An acidic surface is costly to cover, because each buried carboxylate gives up water and needs a partner in return. This site on a glyoxalase-related protein domain-containing protein from Nitrobacteraceae spreads aspartates and glutamates over helices and loops, with a few hydrophobic side chains among them. The binder is an antibody Fv, numbered sequentially along each chain. All structures and outcomes here are model predictions, untested by experiment.

Target: MRFFTSETRIKRDAKRLMKSLARHGQELKYTKCLDLMARLHGFSHFQEWKRTVLDGPLSTFDEDADDEAVEARFQHQECVMAEAGFAAIAGVVLDEVNPTGWRKQSFGTGEAFTHDAA

Starting Fv, the first working design: VH: EVQLVESGAEVKKPGSSVKVSCKASGYNIRYYGMHWVRQAPGQGLEWMGGIFRMFGLIYYAQKFQGRVTITADESTSTAYMELSSLRSEDTAVYYCARVKIGSRPGMDVWGQGTTVTVSS VL: QSALTQPASVSGSLGQSVTISCTGTSSNIGGGNYVSWYQQHPGKAPNLMIYETKRASGVSNRFSGSKSGNTASLTISGLQAEDEADYYCSSVDINNNYVFGGGTKLTVL

Folding the sequences together gives this model.
């Protein structure tokens, strides 16, 4: 499966991923978080994602996708996190980052929910 | 077809416990939230708690903390809610409800409801 | 005691519009919290109508949701007899707990 999102979103989510991992005791440099975000979206690394996702249609967020698509995305995300060595914290990190869904509100941080196109 | 089918009506005495089941079909319960909402006769909706297996998250409403236990069994696609130390004011219809996305919650599929009557 | 305040009842005539308010605080609505709306006919389970500003699948475009400050609103236009029901708002607070409003009985005159 491949999930197509904006460059703005994938870069912001890579920062959120880096912060989430650090909160749970795992250090990963931002450039590695970009690659991991690309893998969570079904690409091998960030440069492949960037070459592929030029001005194309964006994917439907989980909230508006059918159940089969949502399940495939979550199953893939769990697998990618496990392969990266983060199986024990995958659930909480994926909940905090929300790679394929509407942006989760960050309560107490000043960031509010927005409805972004993927 | 996505369905939530709850266990049958129960009549209980004060001080006892009740365990309501919610069998899900047509989707994988690991990847969705399952929440419990009750409604006393003539009253509004009251959230009790929820579980999201993939994220390893369980939430209990403060009012029910210590009396409610929510679990899910992925192998049978069944969620459970157990309420202990029952009182007459626990008489209500108990609903299970699916939240499609843990980050943007709307309860998009509901069980038919389980009537629990607590009487002496 | 509901954390979200709704009017106990509203009424409108066939073909008119009504708006149901749902007022909370910065911790449960005003902080950009999710707000959802449910319709419940007597003896039936609630039915999701609106999540945030989007209609749930199969819901008539006569139903719309909005939010401003600490208040969310459900507007029903072109009132029909079958719209007579109880309506609940819900949000997720800063502790990821769901809260419901007290409910509003809509009467169609």
């Amino acid at each position: 499966m491949r999930f197509f999102t904006s460059e703005t979103r994938i870069k912001r989510d890579a920062k959120r991923l880096m912060k989430s991992l650090a909160r749970h005791g795992q250090e990963l440099k931002y450039t590695k978080c970009l690659d991991l975000m690309a893998r969570l979206h079904g690409f091998s690394h960030f440069q492949e994602w960037k070459r592929t996702v030029l001005d194309g249609p964006l994917s439907t967020f989980d909230e508006d996708a059918d159940d089969e698509a949502v399940e495939a995305r979550f199953q893939h995300q769990e697998c990618v996190m496990a392969e990266a060595g983060f199986a024990a914290i995958a659930g909480v990190v994926l909940d905090e980052v929300n790679p394929t869904g509407w942006r989760k509100q960050s309560f107490g941080t000043g960031e509010a929910f927005t409805h972004d196109a993927a | 077809e996505v369905q939530l089918v709850e266990s049958g009506a129960e009549v209980k005495k004060p001080g006892s416990s009740v365990k309501v089941s919610c069998k899900a079909s047509g989707y994988n319960i690991r990847y969705y939230g399952m929440h419990w909402v009750r409604q006393a006769p003539g009253q509004g909706l009251e959230w009790m708690g929820g579980i999201f297996r993939m994220f390893g998250l369980i939430y209990y409403a403060q009012k029910f903390q210590g009396r409610v236990t929510i679990t899910a069994d992925e192998s049978t696609s069944t969620a459970y809610m157990e309420l202990s130390s029952l009182r007459s004011e626990d008489t209500a219809v108990y609903y299970c409800a699916r939240v499609k996305i843990g980050s943007r919650p709307g309860m998009d599929v509901w069980g038919q409801g389980t009537t629990v009557t607590v009487s002496s | 005691q509901s954390a979200l305040t709704q009017p106990a009842s509203v009424s409108g005539s066939l073909g008119q519009s009504v708006t149901i308010s749902c007022t909370g605080t910065s911790s449960n609505i005003g902080g950009g919290n999710y707000v959802s709306w449910y319709q419940q006919h007597p003896g039936k389970a609630p039915n999701l109508m609106i999540y945030e500003t989007k209609r749930a699948s199969g819901v008539s475009n006569r139903f719309s949701g909005s939010k401003s400050g600490n208040t969310a609103s459900l507007t029903i236009s072109g009132l029909q007899a079958e719209d007579e029901a109880d309506y609940y708002c819900s949000s997720v607070d800063i502790n990821n707990n769901y809260v419901f409003g007290g409910g509003t009985k809509l009467t169609v005159l």

## Design 1: heavy-chain 57 and 98

With heavy-chain Leu57Lys/Arg98Lys, predicted affinity is about level, and the working design stays as it is. Leu57's packing on target Asp95 and Arg98's salt bridge to target Asp67 both disappear, and neither lysine finds a steady partner as the pose shifts. Those contacts appear dispensable here, though one mutation could mask the other.

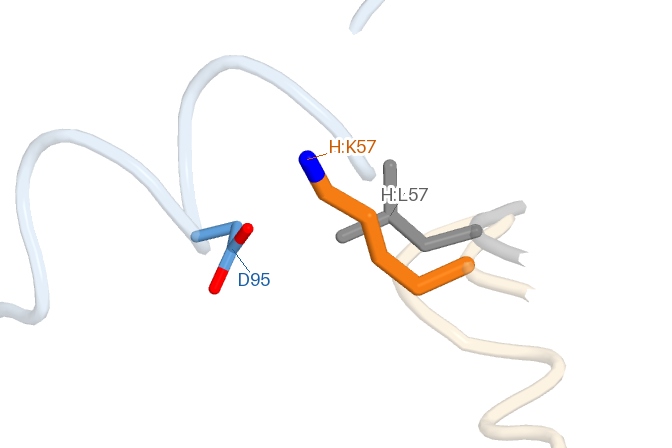
Heavy-chain Leu57Lys beside target Asp95, with the old side chain gray, the new orange and the target blue. The close-ups each come from a single predicted structure, whose polar contacts are dashed; the text goes by what most predictions agree on, which may be fewer bonds.

## Design 2: heavy-chain 101

Heavy-chain Ile101Lys raises predicted affinity and is carried forward. In CDR-H3, isoleucine lies against target Asp62, Glu63 and Val70. Lysine, in a shifted pose, forms a salt bridge with target Asp62, hydrogen-bonds to Asn98 and rests on Phe74. It probably suits this mixed patch because its hydrocarbon stem can pack while its amine pairs with an acid.

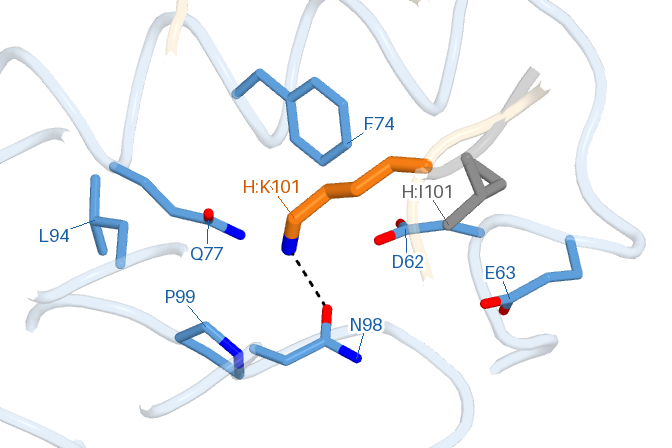
Heavy-chain Ile101Lys among target Asp62, Glu63, Phe74 and Asn98.

## Design 3: heavy-chain 59, light-chain 51

Heavy-chain Tyr59Asn/light-chain Tyr51Pro scores far below the working design, and the model cannot place it reliably. Heavy-chain Tyr59 has no stable target contact, whereas light-chain Tyr51, in the framework, hydrogen-bonds to target Asp64 and packs against Asp64 and Trp102. Proline removes that chemistry and may distort the backbone, but neither mutation is tested alone.

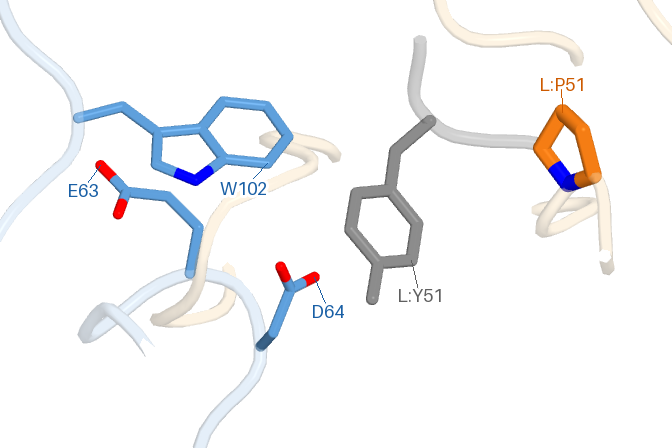
Light-chain Tyr51Pro, overlaid on the earlier pose, near target Glu63, Asp64 and Trp102.

## Design 4: heavy-chain 104

Predicted affinity falls with heavy-chain Arg104His. The CDR-H3 arginine lies against target Glu63 and Trp102, while histidine meets target Asn98 instead. The pose shifts, and CDR-H1 loses hydrogen bonds to target Asp67, Glu71 and Glu78 despite gains elsewhere. A shorter, mostly neutral ring seems a poor substitute for a long cation.

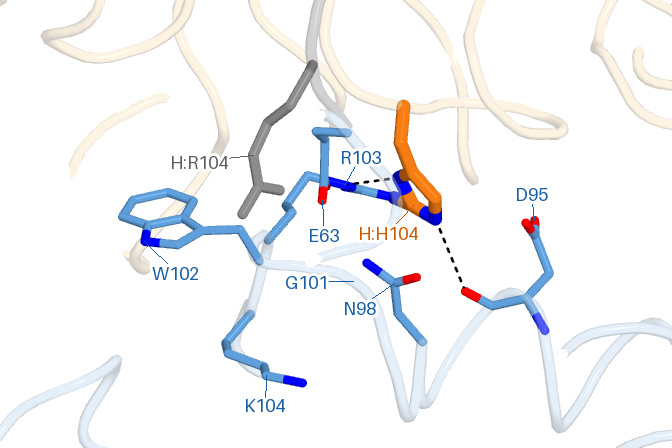
Heavy-chain Arg104His with target Glu63, Asn98 and Trp102.

## Design 5: heavy-chain 57

By the model, heavy-chain Leu57Trp is far less likely to bind. The CDR-H2 leucine only grazes target Asp95, and the variant yields no dependable pose. Since lysine is tolerated here in design 1, the indole's bulk is a likelier cause than the loss of leucine.

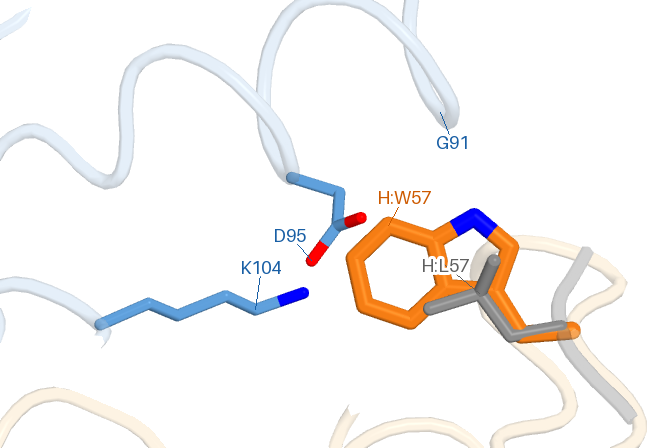
Heavy-chain Leu57Trp, overlaid on the earlier pose, near target Gly91, Asp95 and Lys104.

## Design 6: light-chain 34

Light-chain Tyr34Ser lowers predicted affinity sharply. The CDR-L1 tyrosine packs against target Trp102, while serine makes no lasting contact. The pose shifts and heavy-chain Lys101 loses its salt bridge to target Asp62, so the cost may extend beyond the missing ring.

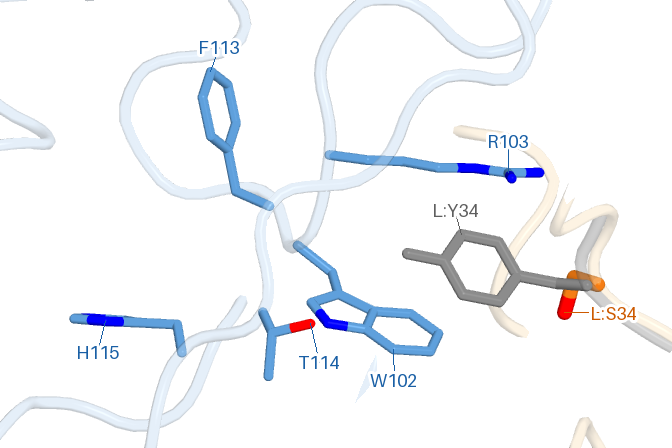
Light-chain Tyr34Ser near target Trp102 and Phe113.

## Design 7: heavy-chain 101

Heavy-chain Lys101Asp scores far below the working design. It removes the lysine that engages target Asp62, Phe74 and Asn98, and no trustworthy pose emerges. Repulsion from nearby target acids would fit the order at this position: positive lysine, then neutral isoleucine, then negative aspartate.

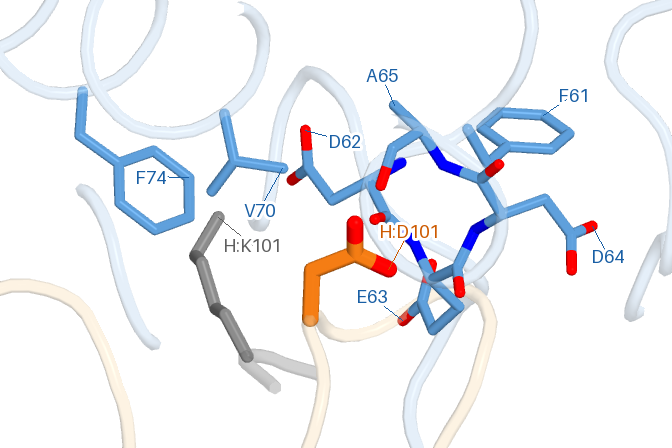
Heavy-chain Lys101Asp, overlaid on the earlier pose, near target Asp62, Glu63 and Asp64.

## Design 8: heavy-chain 52

Heavy-chain Phe52Leu is less likely to bind, by the model. The CDR-H2 phenylalanine just brushes target Phe74. Leucine loses that touch, and heavy-chain Lys100 stops packing against target Glu63. The ring may help support neighboring loops, though such light contact explains little.

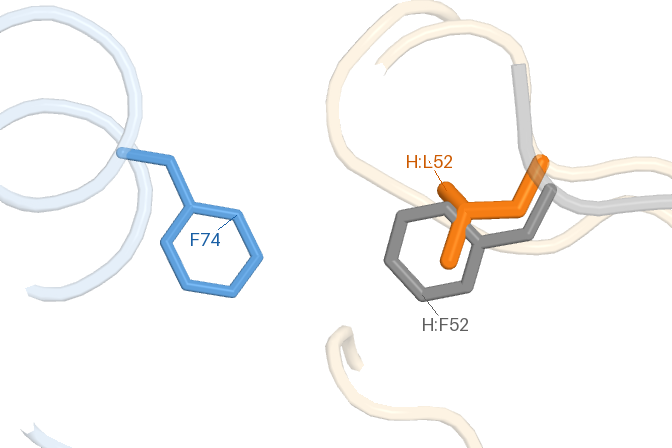
Heavy-chain Phe52Leu beside target Phe74.

## Design 9: heavy-chain 104, light-chain 54

With heavy-chain Arg104Asn/light-chain Lys54Glu, predicted affinity falls. Arg104's packing on target Glu63 and Trp102 is lost, as are CDR-L2 Lys54's salt bridges to target Asp64 and Asp116. The Fv docks differently, its asparagine skimming target Asp95 and Glu96 and its glutamate meeting target Lys104. Losing positive charge plausibly hurts, but each mutation's share is unknown.

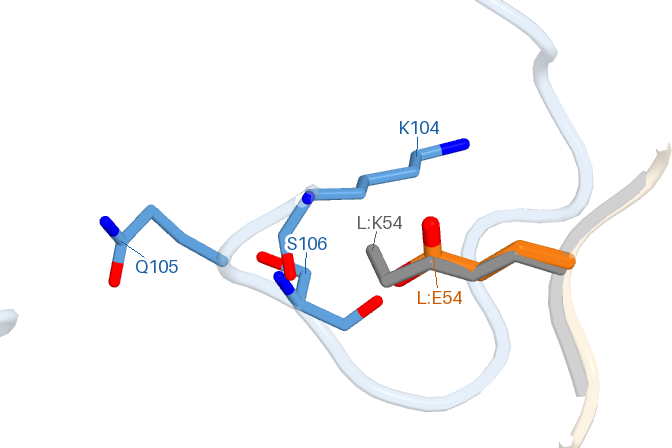
Light-chain Lys54Glu near target Lys104, Gln105 and Ser106, with the old binder overlaid on the new pose.

## Design 10: heavy-chain 31

Heavy-chain Tyr31His scores below the working design. The CDR-H1 tyrosine spans target Glu71, Phe74 and Gln75 and hydrogen-bonds to Glu78. Histidine keeps only Glu71, and in the shifted pose heavy-chain Arg30 loses its salt bridge. The smaller ring apparently cannot cover this helix face.

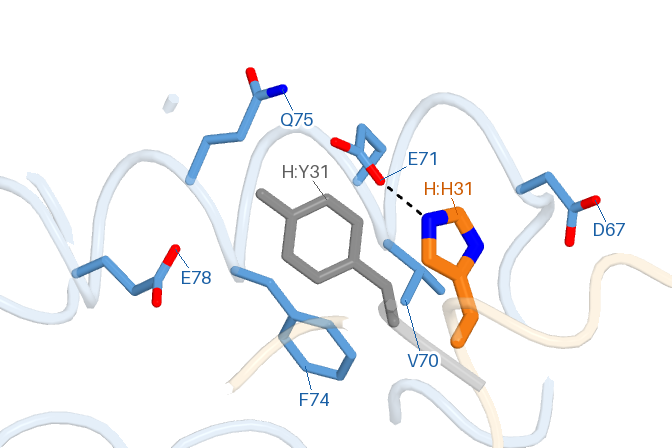
Heavy-chain Tyr31His along target Glu71, Phe74, Gln75 and Glu78.

## Design 11: heavy-chain 30

Heavy-chain Arg30His lowers predicted affinity. A salt bridge from CDR-H1 to target Glu78 becomes a hydrogen bond, and heavy-chain Tyr31 loses its own bond to that glutamate. This suggests that the carboxylate prefers a fully charged partner.

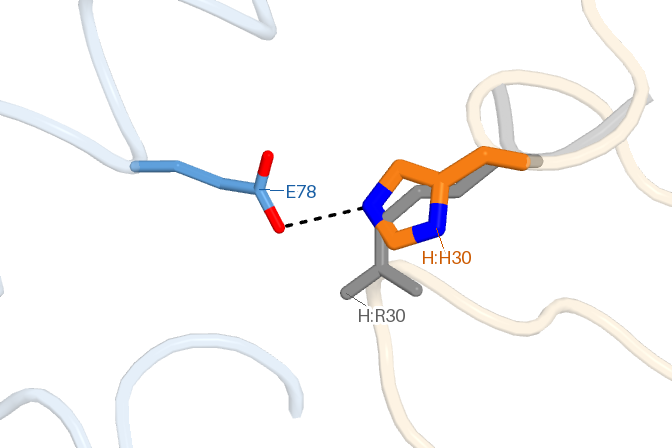
Heavy-chain Arg30His beside target Glu78.

## Design 12: heavy-chain 102, light-chain 34

Heavy-chain Gly102Lys/light-chain Tyr34Glu scores above the working design and replaces it. Where the CDR-H3 glycine hardly reaches target Glu63, lysine forms a salt bridge with target Asp95 and hydrogen-bonds to Gln105. As the pose shifts, heavy-chain Ser103 gains a hydrogen bond to target Glu63.

Light-chain Glu34 gives up the packing on target Trp102, as serine does in design 6. The new CDR-H3 contacts may outweigh that loss, but neither mutation can be credited separately.

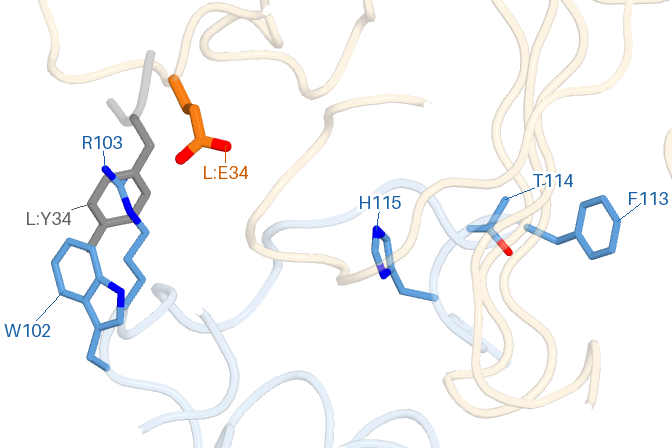
Light-chain Tyr34Glu near target Trp102, Arg103 and Phe113.

## Design 13: heavy-chain 30

With heavy-chain Arg30Gln, predicted affinity falls steeply. Arginine packs and pairs with target Glu78, whereas glutamine holds no steady contact. The pose shifts, and heavy-chain Tyr31 releases target Phe74 and Glu78. Together with the histidine result, this suggests that arginine anchors CDR-H1 to the helix.

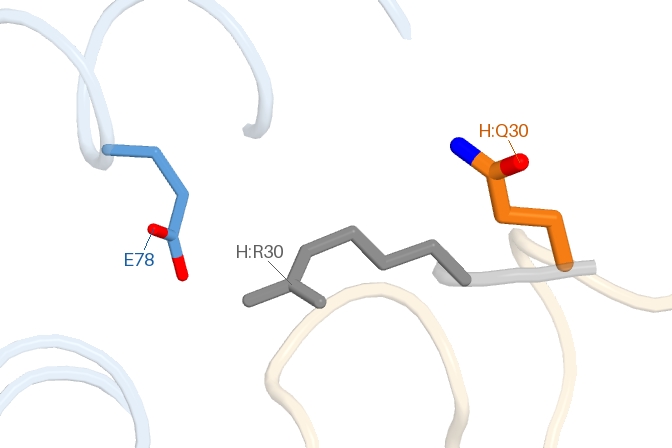
Heavy-chain Arg30Gln beside target Glu78.

## Design 14: light-chain 96

Light-chain Asn96Asp is more likely to bind, by the model, and joins the working design. The CDR-L3 asparagine lightly touches target Thr109, and aspartate has no consistent partner. The shifted pose brings heavy-chain Arg104 against target Trp102, but contacts at the mutated position do not explain the gain.

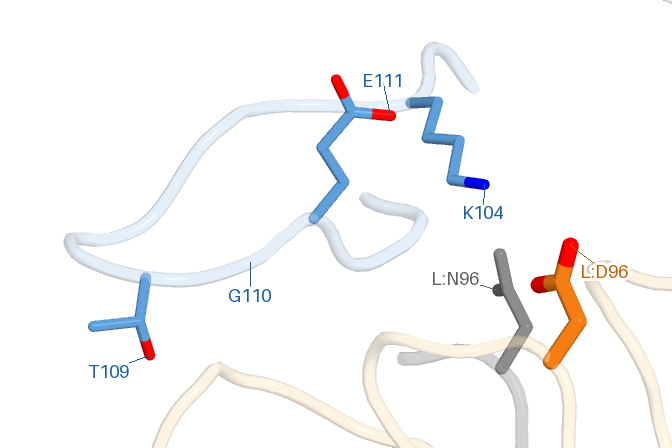
Light-chain Asn96Asp near target Lys104 and Thr109.

## Design 15: heavy-chain 102

Heavy-chain Lys102Val scores below the working design. The salt bridge to target Asp95 dwindles to a glancing contact, and heavy-chain Ser103 and Arg104 each lose an interaction with target Glu63. This single mutation supports a role for the lysine itself, probably through charge, although branched valine may also constrain the loop.

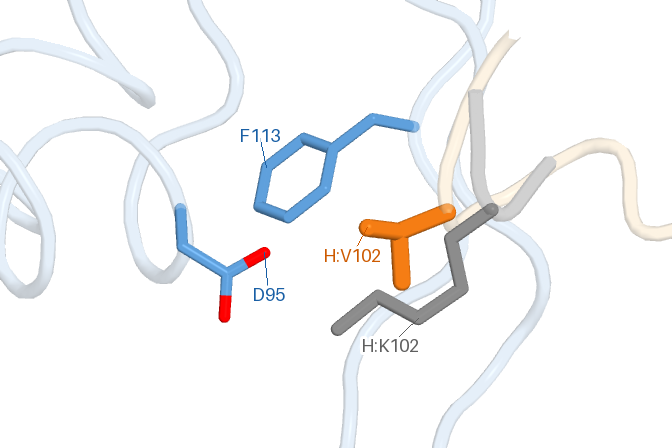
Heavy-chain Lys102Val near target Asp95 and Phe113.

## What the predictions favor

Design 14 is the best of the series and scores far above the start. It carries heavy-chain Ile101Lys/Gly102Lys and light-chain Tyr34Glu/Asn96Asp.

Final Fv: VH: EVQLVESGAEVKKPGSSVKVSCKASGYNIRYYGMHWVRQAPGQGLEWMGGIFRMFGLIYYAQKFQGRVTITADESTSTAYMELSSLRSEDTAVYYCARVKKKSRPGMDVWGQGTTVTVSS VL: QSALTQPASVSGSLGQSVTISCTGTSSNIGGGNEVSWYQQHPGKAPNLMIYETKRASGVSNRFSGSKSGNTASLTISGLQAEDEADYYCSSVDINDNYVFGGGTKLTVL

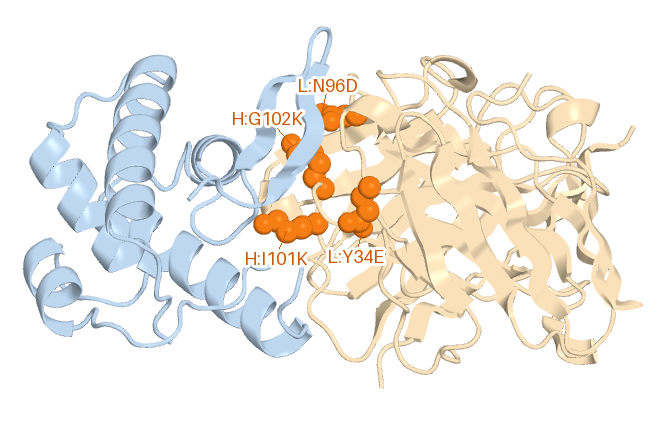
The final complex, with the target pale blue, the binder pale orange and side chains that differ from the start as orange spheres.

The predictions favor long, positive side chains placed against particular target acids. In the heavy chain, Lys101 pairs with target Asp62 and Glu63, Lys102 with target Asp95, Arg104 with target Asp64, and Arg30 with target Glu78. Light-chain Lys54 also pairs with target Asp64. Charge seems to matter locally, since the salt bridge from heavy-chain Arg98 appears expendable and the best design adds two light-chain acids without steady target contacts.

The model also prefers tyrosine at heavy-chain 31, across the helix bearing target Phe74, and phenylalanine at heavy-chain 52. Heavy-chain Tyr32, Met54 and Phe55 supply further packing, though they are never varied. The predictions argue against an acid at heavy-chain 101, shorter neutral residues at heavy-chain 30, 102 or 104, tryptophan at heavy-chain 57, and serine as a lone change at light-chain 34.